# Fitting a nanobody around a helical methionine

A methionine, with its flexible and greasy side chain, sits on a helix of our target, the DUF7674 domain-containing protein of Mucilaginibacter auburnensis. Our binder is a nanobody of 122 residues. Nothing here was measured: every structure and outcome is a computed prediction.

Target sequence: MVPEYNYESNAFKDDGIYLFMNDFASTLAESIKQDPNSHFVSNSFNYINTIGERSDPDVINLINVGIIEILYTEQSLSRAFIAMRLSEKLSVLFHAWSEHYR

Starting nanobody: QVQLVESGGGVVQAGGSLRLSCAASGSLPGTYVMAWYRQAPGNVRRLVAAIRTGGGDTNYEDSVRGRFTISRDNAENTVSLQMNSLKPEDTAIYYCNVFSNNTRSPGALDSWGQGTQVTVSS

A model of the two together, with the target as the first chain:
Amino acid sequence: MVPEYNYESNAFKDDGIYLFMNDFASTLAESIKQDPNSHFVSNSFNYINTIGERSDPDVINLINVGIIEILYTEQSLSRAFIAMRLSEKLSVLFHAWSEHYR
Amino acid sequence: QVQLVESGGGVVQAGGSLRLSCAASGSLPGTYVMAWYRQAPGNVRRLVAAIRTGGGDTNYEDSVRGRFTISRDNAENTVSLQMNSLKPEDTAIYYCNVFSNNTRSPGALDSWGQGTQVTVSS
């Protein structure tokens, strides 16, 4: 695993899709804290899982770094809940972040 | 339409054990998740433990890890939650939940049981 991946260049931070994904992930995290069973939370996971079903490596990487990492590192969230709501495929990526974070 | 039948709740002293059971019947997809949630007074329902069909992957809340064990009997589509070393903070209404995160069946399964009270006295 590459720690410098977390110190990405300004070019990556200026990517409008990357910024959108981070904002979405933060909004989802706050919504989970308030009520994990809300329609917004359920719909958000359905959306993430639907996009992740595609086999395009660039899309999978965007989801993994743009959303899944943020959810994994949010200390107030239940990692068990997130893993359960992610598809089996994406849950593998979620759990792999344990190699980088406590 | 899926029906969930819960059993096993009750009153127990701190340090004791209880076993909850939930049977699912009706139209179940090939893959789904069976889960236990709990709701303490003044709070929303929050996950306790979950198990995926097929691979048997389990997920536990940190506060119950090592004390609770979720297991599934494929033949009867039942899930059990063995709760050991119970603490007063485990007092809650426990709900069985079945859902599918299969993206090929949107608007799919998300069903809840009626809930069973677990009370842990100190």
């Amino acid at each position: 695993m590459v720690p410098e991946y977390n110190y990405e260049s300004n070019a990556f931070k200026d990517d409008g899709i990357y910024l959108f994904m981070n904002d979405f992930a933060s909004t989802l995290a706050e919504s989970i804290k308030q009520d994990p069973n809300s329609h917004f939370v359920s719909n958000s996971f359905n959306y993430i899982n639907t996009i992740g079903e595609r086999s395009d490596p660039d899309v999978i990487n965007l989801i993994n770094v743009g959303i899944i990492e943020i959810l994994y590192t949010e200390q107030s969230l239940s990692r068990a809940f997130i893993a359960m709501r992610l598809s089996e495929k994406l849950s593998v990526l979620f759990h792999a972040w344990s190699e980088h974070y406590r | 339409q899926v029906q969930l039948v819960e059993s096993g709740g009750g009153v127990v002293q701190a340090g004791g054990s209880l076993r909850l059971s939930c049977a699912a019947s009706g139209s179940l997809p090939g893959t789904y998740v069976m889960a236990w949630y709990r709701q303490a007074p003044g709070n929303v329902r929050r996950l306790v433990a979950a198990i995926r069909t097929g691979g048997g992957d389990t997920n536990y809340e940190d506060s119950v890890r090592g004390r609770f064990t979720i297991s599934r009997d494929n033949a009867e589509n039942t899930v059990s939650l063995q709760m050991n070393s119970l603490k007063p903070e485990d007092t809650a209404i426990y709900y069985c939940n079945v859902f599918s995160n299969n993206t090929r069946s949107p608007g799919a399964l998300d069903s809840w049981g009626q809930g069973t009270q677990v009370t842990v006295s100190s």

Numbering runs sequentially along each chain, with no antibody scheme. Target residues are always marked as such; the rest are the binder's.

The methionine is target M84, and at the start V33, L47, A50 and F99 rest against it. Target R85 and E88 place opposite charges nearby, while CDR3 reaches another helix at target N49, T50 and E53. A script chooses the mutations, and each trial is compared with the working design, the best so far.

## Trial 1

Q: With D57V, S100T and N101T, is the binder predicted to become less sticky toward the target?

A: No, about equally sticky. In CDR2, V57 removes a negative charge beside target E88 and grazes target M84. In CDR3, T101 gives up asparagine's hydrogen bonds to the backbone of target M84, R85 and L86, packing against the last two instead. Position 100 makes no lasting contact either way. Gains and losses may cancel, and we keep the starting design.

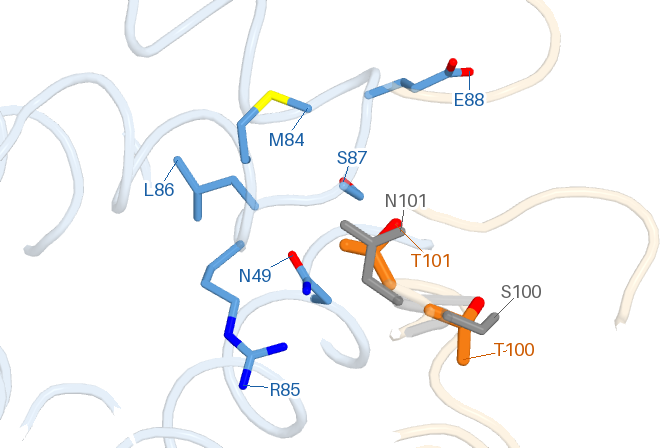
N101T and S100T near target M84, R85 and L86, with old side chains gray, new ones orange and target residues blue. Throughout, dashed lines are the polar contacts of just the one model drawn; the discussion ignores those that don't recur across predictions.

## Trial 2

Q: Is the R104N, D110R variant a predicted improvement over the working design?

A: No, it's a large step backward, with no reliable pose. These CDR3 residues only brush the target, but each faces an opposite charge: R104 near target E53, D110 near target R85. Removing one pairing and making the other repulsive may explain the loss.

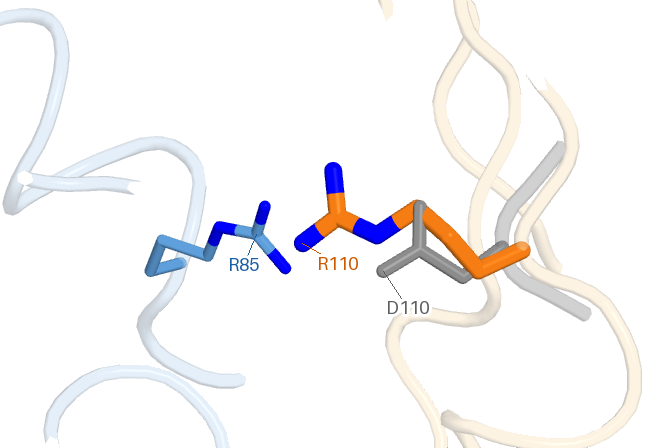
D110R beside target R85, laid onto the earlier design's pose.

## Trial 3

Q: Do N59M, F99N and D110Q improve or worsen predicted binding?

A: They worsen it. M59 extends CDR2's contact from target A80 to target A83 and M84. But where the F99 ring lies against target M84 and R85, the small, polar N99 only skims the arginine, and Q110 loses touch. N101 and T103 also shed contacts, suggesting that CDR3 loosens.

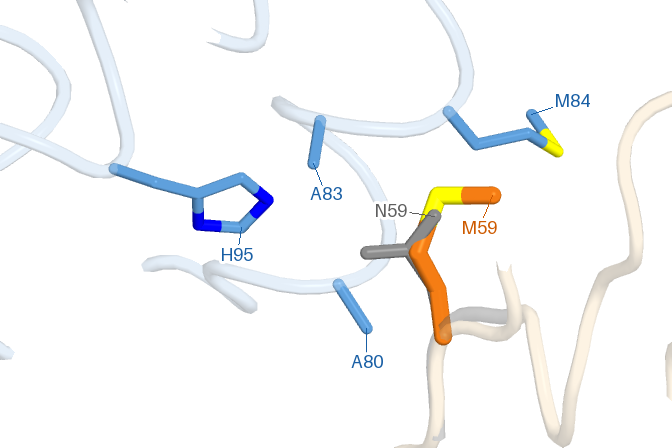
N59M with target A80, A83 and M84.

## Trial 4

Q: With F99Y and T103S, is the binder expected to become less sticky?

A: Yes, much less, and its placement becomes uncertain. Tyrosine adds a hydroxyl to the ring that meets target M84 and R85. Serine drops the methyl from T103, which packs along target N49, T50 and E53 and hydrogen-bonds to the glutamate. Either small change could spoil a close fit.

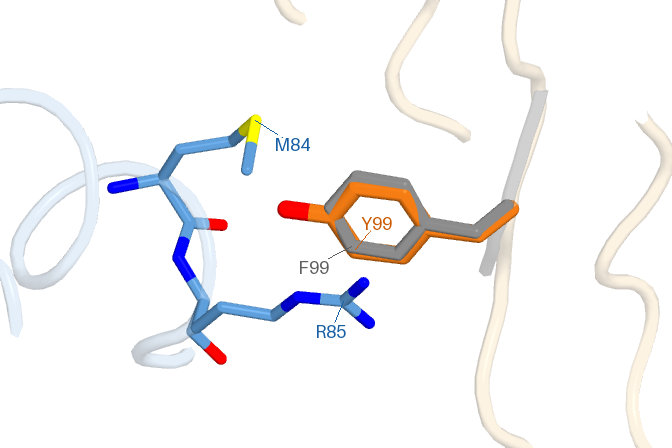
F99Y with target M84 and R85, laid onto the earlier design's pose.

## Trial 5

Q: Does the F99L, T103D, D110N variant improve on the working design in the prediction?

A: No, it falls far behind and finds no convincing pose. Leucine is greasy but lacks the flat face that F99 offers target M84 and R85. D103 would bring a negative charge to target E53, and N110 removes one near target R85. Any of these could contribute.

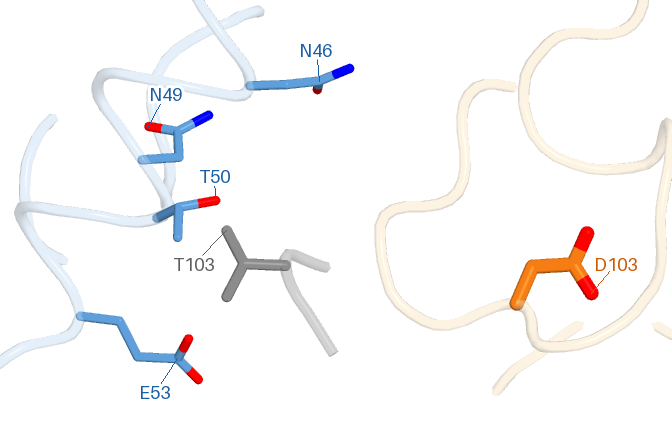
T103D with target N49, T50 and E53, laid onto the earlier design's pose.

## Trial 6

Q: Can you tell me whether R52N and D57N help or hurt modelled binding?

A: They hurt it. R52 in CDR2 hydrogen-bonds to the backbone of target A83 and L86 and lies against target E88; the shorter N52 holds none of these. N57 removes the like charge near target E88, but that apparently cannot compensate. N101 and T103 lose some contact too.

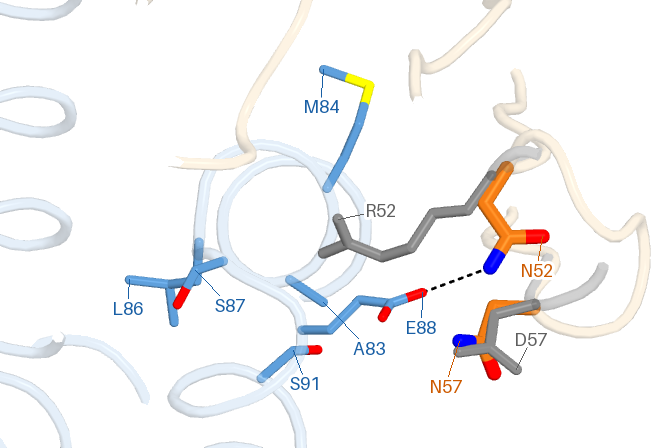
R52N and D57N with target A83, L86 and E88.

## Trial 7

Q: With G55S, N101T and G107N, does predicted stickiness fall?

A: No, the binder becomes stickier. Glycine 55 in CDR2 has no side chain to offer, whereas S55 donates a hydrogen bond to target E88. T101 again trades backbone bonds for packing, now on target R85, L86 and S87. Position 107 stays clear of the target. The serine is a plausible contributor, though not isolated, and all three mutations enter the working design.

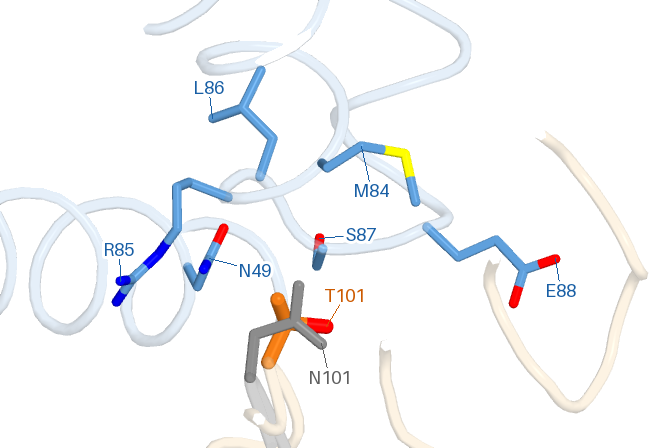
N101T with target R85, L86 and S87.

## Trial 8

Q: Is the S55T, F99Y, T103S variant expected to be an improvement?

A: No, it's a major step backward, without a dependable pose. T55 adds a methyl beside the bond to target E88. The other two mutations, facing target M84 and E53 respectively, already fare badly together in trial 4, so we learn little about T55.

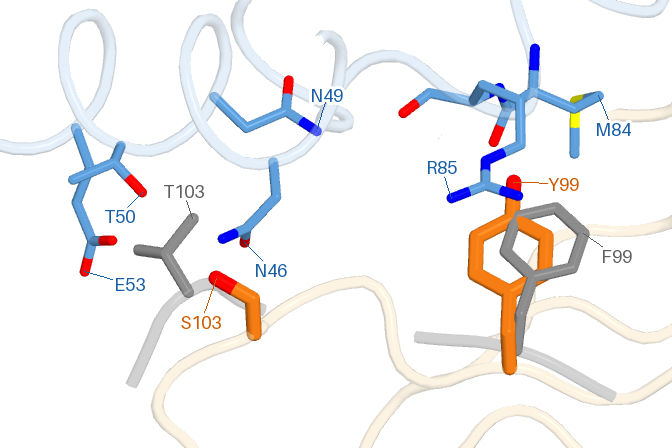
T103S and F99Y with target T50, E53, M84 and R85, laid onto the earlier design's pose.

## Trial 9

Q: Do T101E and T103F strengthen or weaken predicted binding?

A: They weaken it greatly, leaving the pose unresolved. E101 puts a long, charged side chain where threonine fits against target R85, L86 and S87, not far from acidic target E88. F103 cannot keep the hydroxyl bond to target E53, and its bulk may crowd that helix.

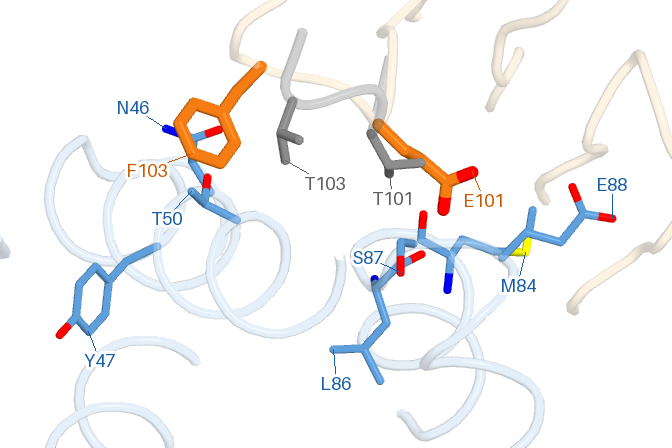
T101E and T103F with target T50, L86, S87 and E88, laid onto the earlier design's pose.

## Trial 10

Q: With S55R, N59L and F99L, is the binder modelled as less sticky?

A: Yes, far less, with no trustworthy pose. Arginine might pair with target E88, but it is much longer than the serine bonded there. L59 replaces an amide resting on target A80 and M84 with a branched hydrocarbon. The ring at 99 is gone again, so we cannot assign blame to the CDR2 mutations.

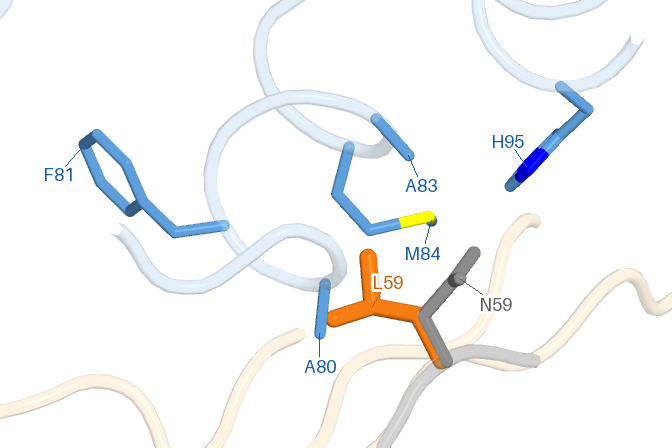
N59L with target A80, A83 and M84, laid onto the earlier design's pose.

## Trial 11

Q: Is the V33T, S55G, F99V variant a predicted advance on the working design?

A: No, it's a severe setback, and no clear pose emerges. T33 makes a CDR1 contact with target M84 more polar, V99 shrinks another neighbor of that methionine, and G55 removes the hydroxyl that binds target E88. Together they probably leave the methionine poorly covered and CDR2 less secure.

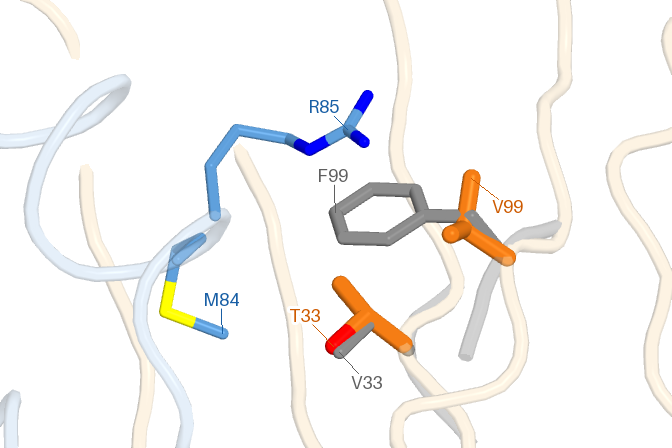
V33T and F99V with target M84 and R85, laid onto the earlier design's pose.

## Trial 12

Q: Do S55Y, D57L and T101S improve or worsen computed binding?

A: They worsen it sharply. Y55 loses the bond to target E88, L57 finds no steady partner, and S101, lacking threonine's methyl, only grazes target N49, R85 and S87. R52 and N59 slip off target M84, and R104 approaches the like-charged target R54. New contacts, from L47 to target M84 and T103 to target T50, apparently fall short of compensating.

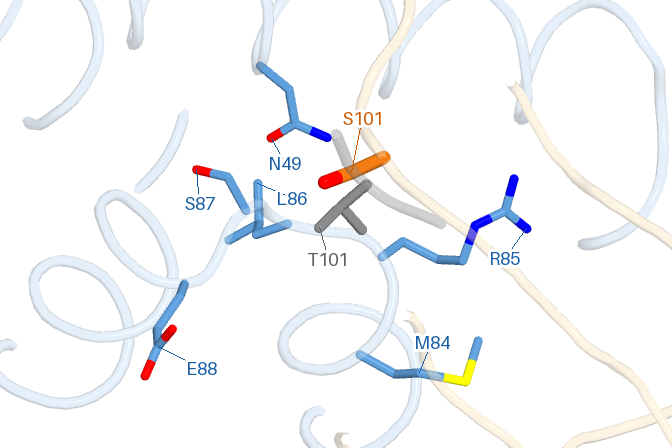
T101S with target N49, R85 and S87.

## Trial 13

Q: With R52F, N59S and R104L, should we expect a less sticky binder?

A: Yes, the prediction is much weaker and the pose unreliable. Phenylalanine cannot donate R52's hydrogen bonds to the backbone of target A83 and L86. S59 offers less surface to target A80 and M84, and L104 removes a positive charge near target E53. The result fits a need for arginine at 52, without isolating it.

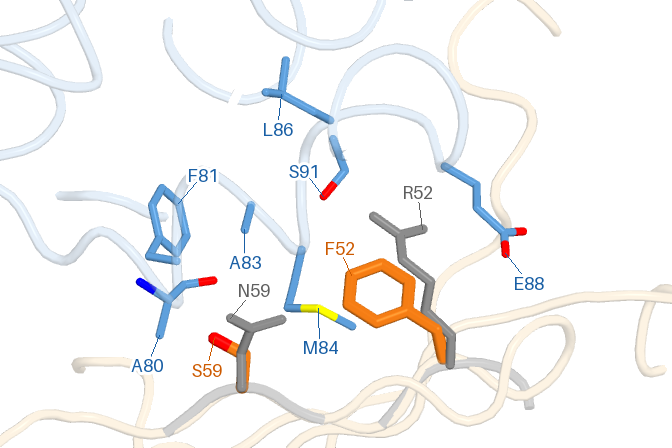
R52F and N59S with target A80, A83, M84 and L86, laid onto the earlier design's pose.

## Trial 14

Q: Does the A50Q, F99L variant come out ahead in predicted binding?

A: No, it drops far behind and cannot be placed with confidence. A50 in CDR2 meets target M84 with just a methyl. Glutamine may intrude on the methionine's space, while L99 removes the ring beside it. Every L99 variant so far fares badly, so glutamine's share is unknown.

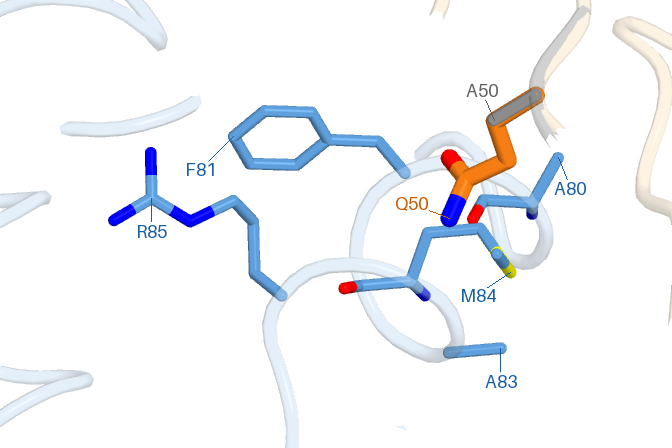
A50Q with target F81, M84 and R85, laid onto the earlier design's pose.

## Trial 15

Q: Can you tell me whether P29F, T58P and P106G raise or lower predicted affinity?

A: They lower it. None of these positions, one in each CDR, holds a contact before or after, and D57 even loses its unfavorable approach to target E88. The contacts don't explain the result. Proline restricts the backbone, so adding or removing it may alter loop shape.

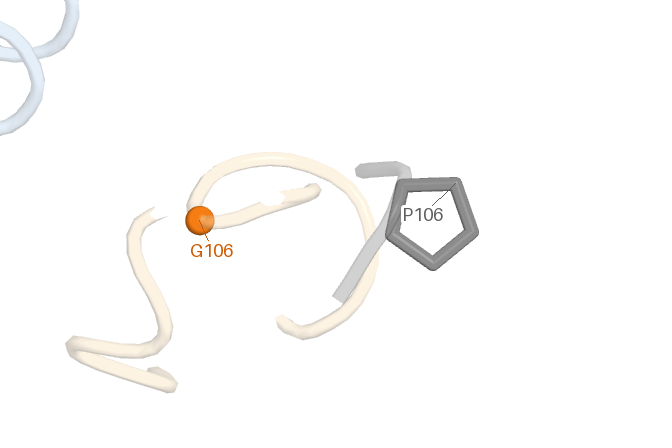
P106G, with the old binder laid onto the new pose and no target residue close enough to draw.

## Trial 16

Q: With T53V and D57V, does the binder lose predicted stickiness?

A: No, it becomes stickier. V57 replaces the negative charge near target E88 with light contact to target M84 and E88; position 53 stays out of contact. Elsewhere D110 gains a salt bridge to target R85, while V33 leaves target M84 and T101 leaves target R85 and L86.

Relief of repulsion may help, but removing this charge brings no net gain in trials 1, 6 and 12, so the accompanying mutations seem to matter. Both valines join the working design.

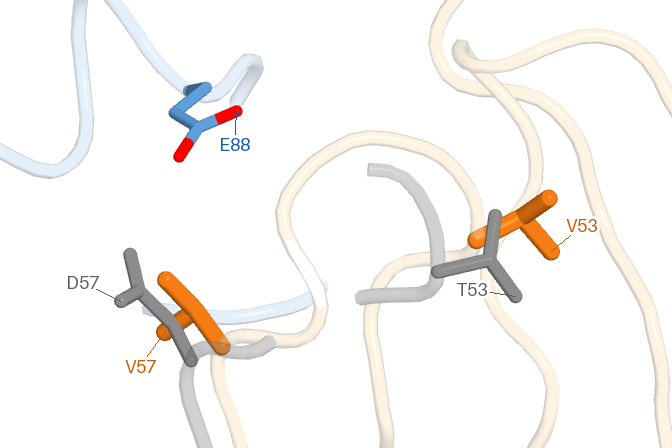
D57V and T53V with target E88.

## Trial 17

Q: Is the Y32N, F99K, N102I variant modelled as an improvement?

A: No, it's a long step backward, with no credible pose. Y32 in CDR1 and N102 in CDR3 have no steady contacts to lose. K99 is the likeliest cause, since it replaces the ring on target M84 with a positive charge beside target R85.

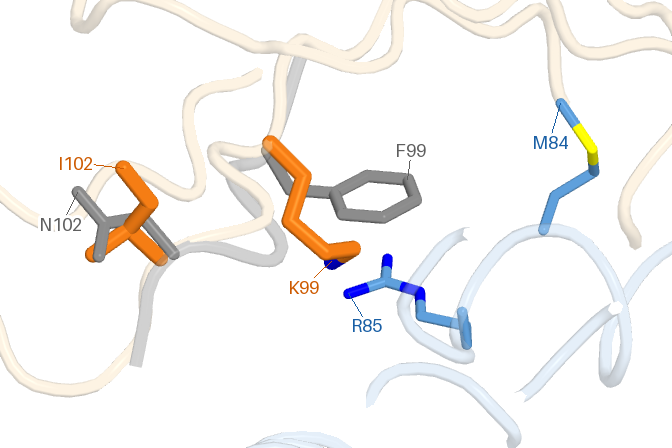
N102I and F99K with target M84 and R85, laid onto the earlier design's pose.

## Trial 18

Q: Do I51F, F99A and T101E improve or worsen expected binding?

A: They worsen it greatly. A99 no longer reaches target M84 or R85, and F51 in CDR2 loses isoleucine's slight touch on the methionine. E101 keeps contact with target S87 and adds a hydrogen bond to the backbone of target E88. Around target M84, V33 and L47 gain packing as R52 and N59 lose it. This rearrangement seems a poor substitute for the ring.

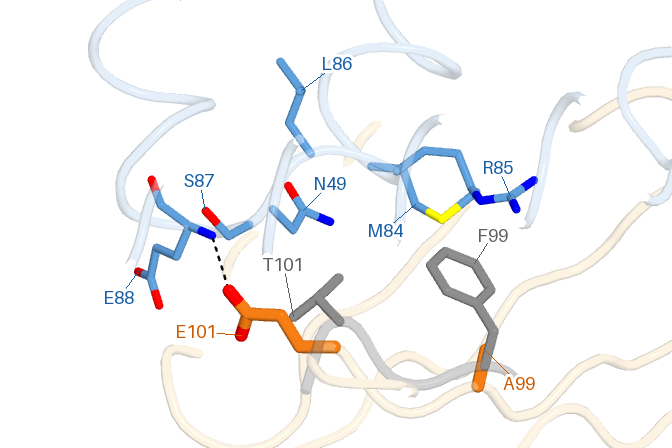
T101E and F99A with target M84, R85, S87 and E88.

## Trial 19

Q: With N102I and P106G, is the binder predicted to be less sticky?

A: No, about equally sticky. Both positions gain contacts: I102 packs against target N49 and E53, and the G106 backbone hydrogen-bonds to target N46. T101 and T103 add bonds to that helix too. However, F99 leaves target M84, and T103 stops packing on target N49 and T50. CDR3 seems to trade one grip for another, and the working design stands.

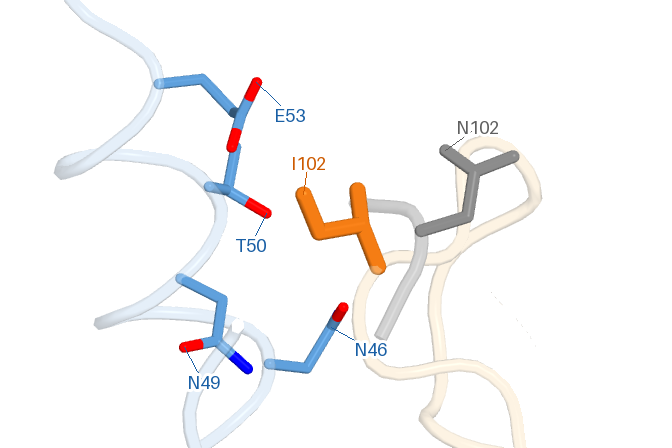
N102I with target N46, N49, T50 and E53.

## The resulting design

The best design comes from trial 16 and carries T53V, G55S, D57V, N101T and G107N. Its modelled interface is confident, and it is predicted to bind far better than the start.

Final nanobody: QVQLVESGGGVVQAGGSLRLSCAASGSLPGTYVMAWYRQAPGNVRRLVAAIRVGSGVTNYEDSVRGRFTISRDNAENTVSLQMNSLKPEDTAIYYCNVFSTNTRSPNALDSWGQGTQVTVSS

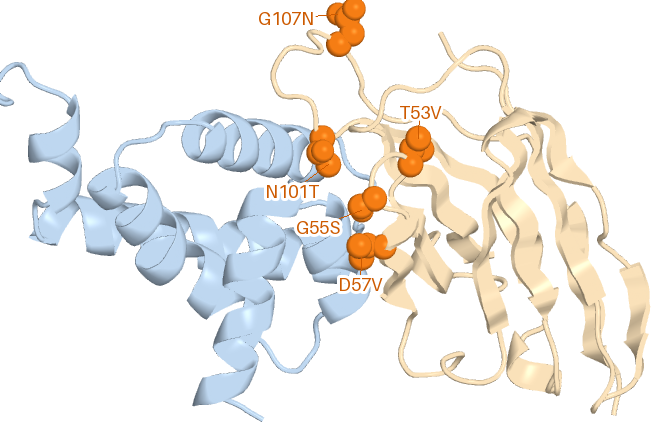
The whole final complex, with the target pale blue, the binder pale orange and side chains that differ from the start as orange spheres.

## What this target wants

The predictions favor a close fit around target M84 and R85, with phenylalanine at 99, a small A50 and N59 alongside. Every variant replacing F99 does worse, although each carries other mutations too.

Near target E88, they favor a long hydrogen-bond donor, R52, reaching the backbone of target A83 and L86, a small hydroxyl at 55 and an uncharged valine at 57. In CDR3, they favor compact threonines at 101 and 103, against target S87 and the helix bearing target E53, and an acidic D110 opposite target R85.

The framework contacts go untested: Y37 and L47 on target F81, E61 on target S78, and V44, R45, R46 and W112 along target K33 to N37.

The predictions argue against positive charge beside target R85, negative charge beside target E53, bulk at 50, 55 or 103, and casual proline changes in the loops. They also give no reason to prize a new contact that costs an established one.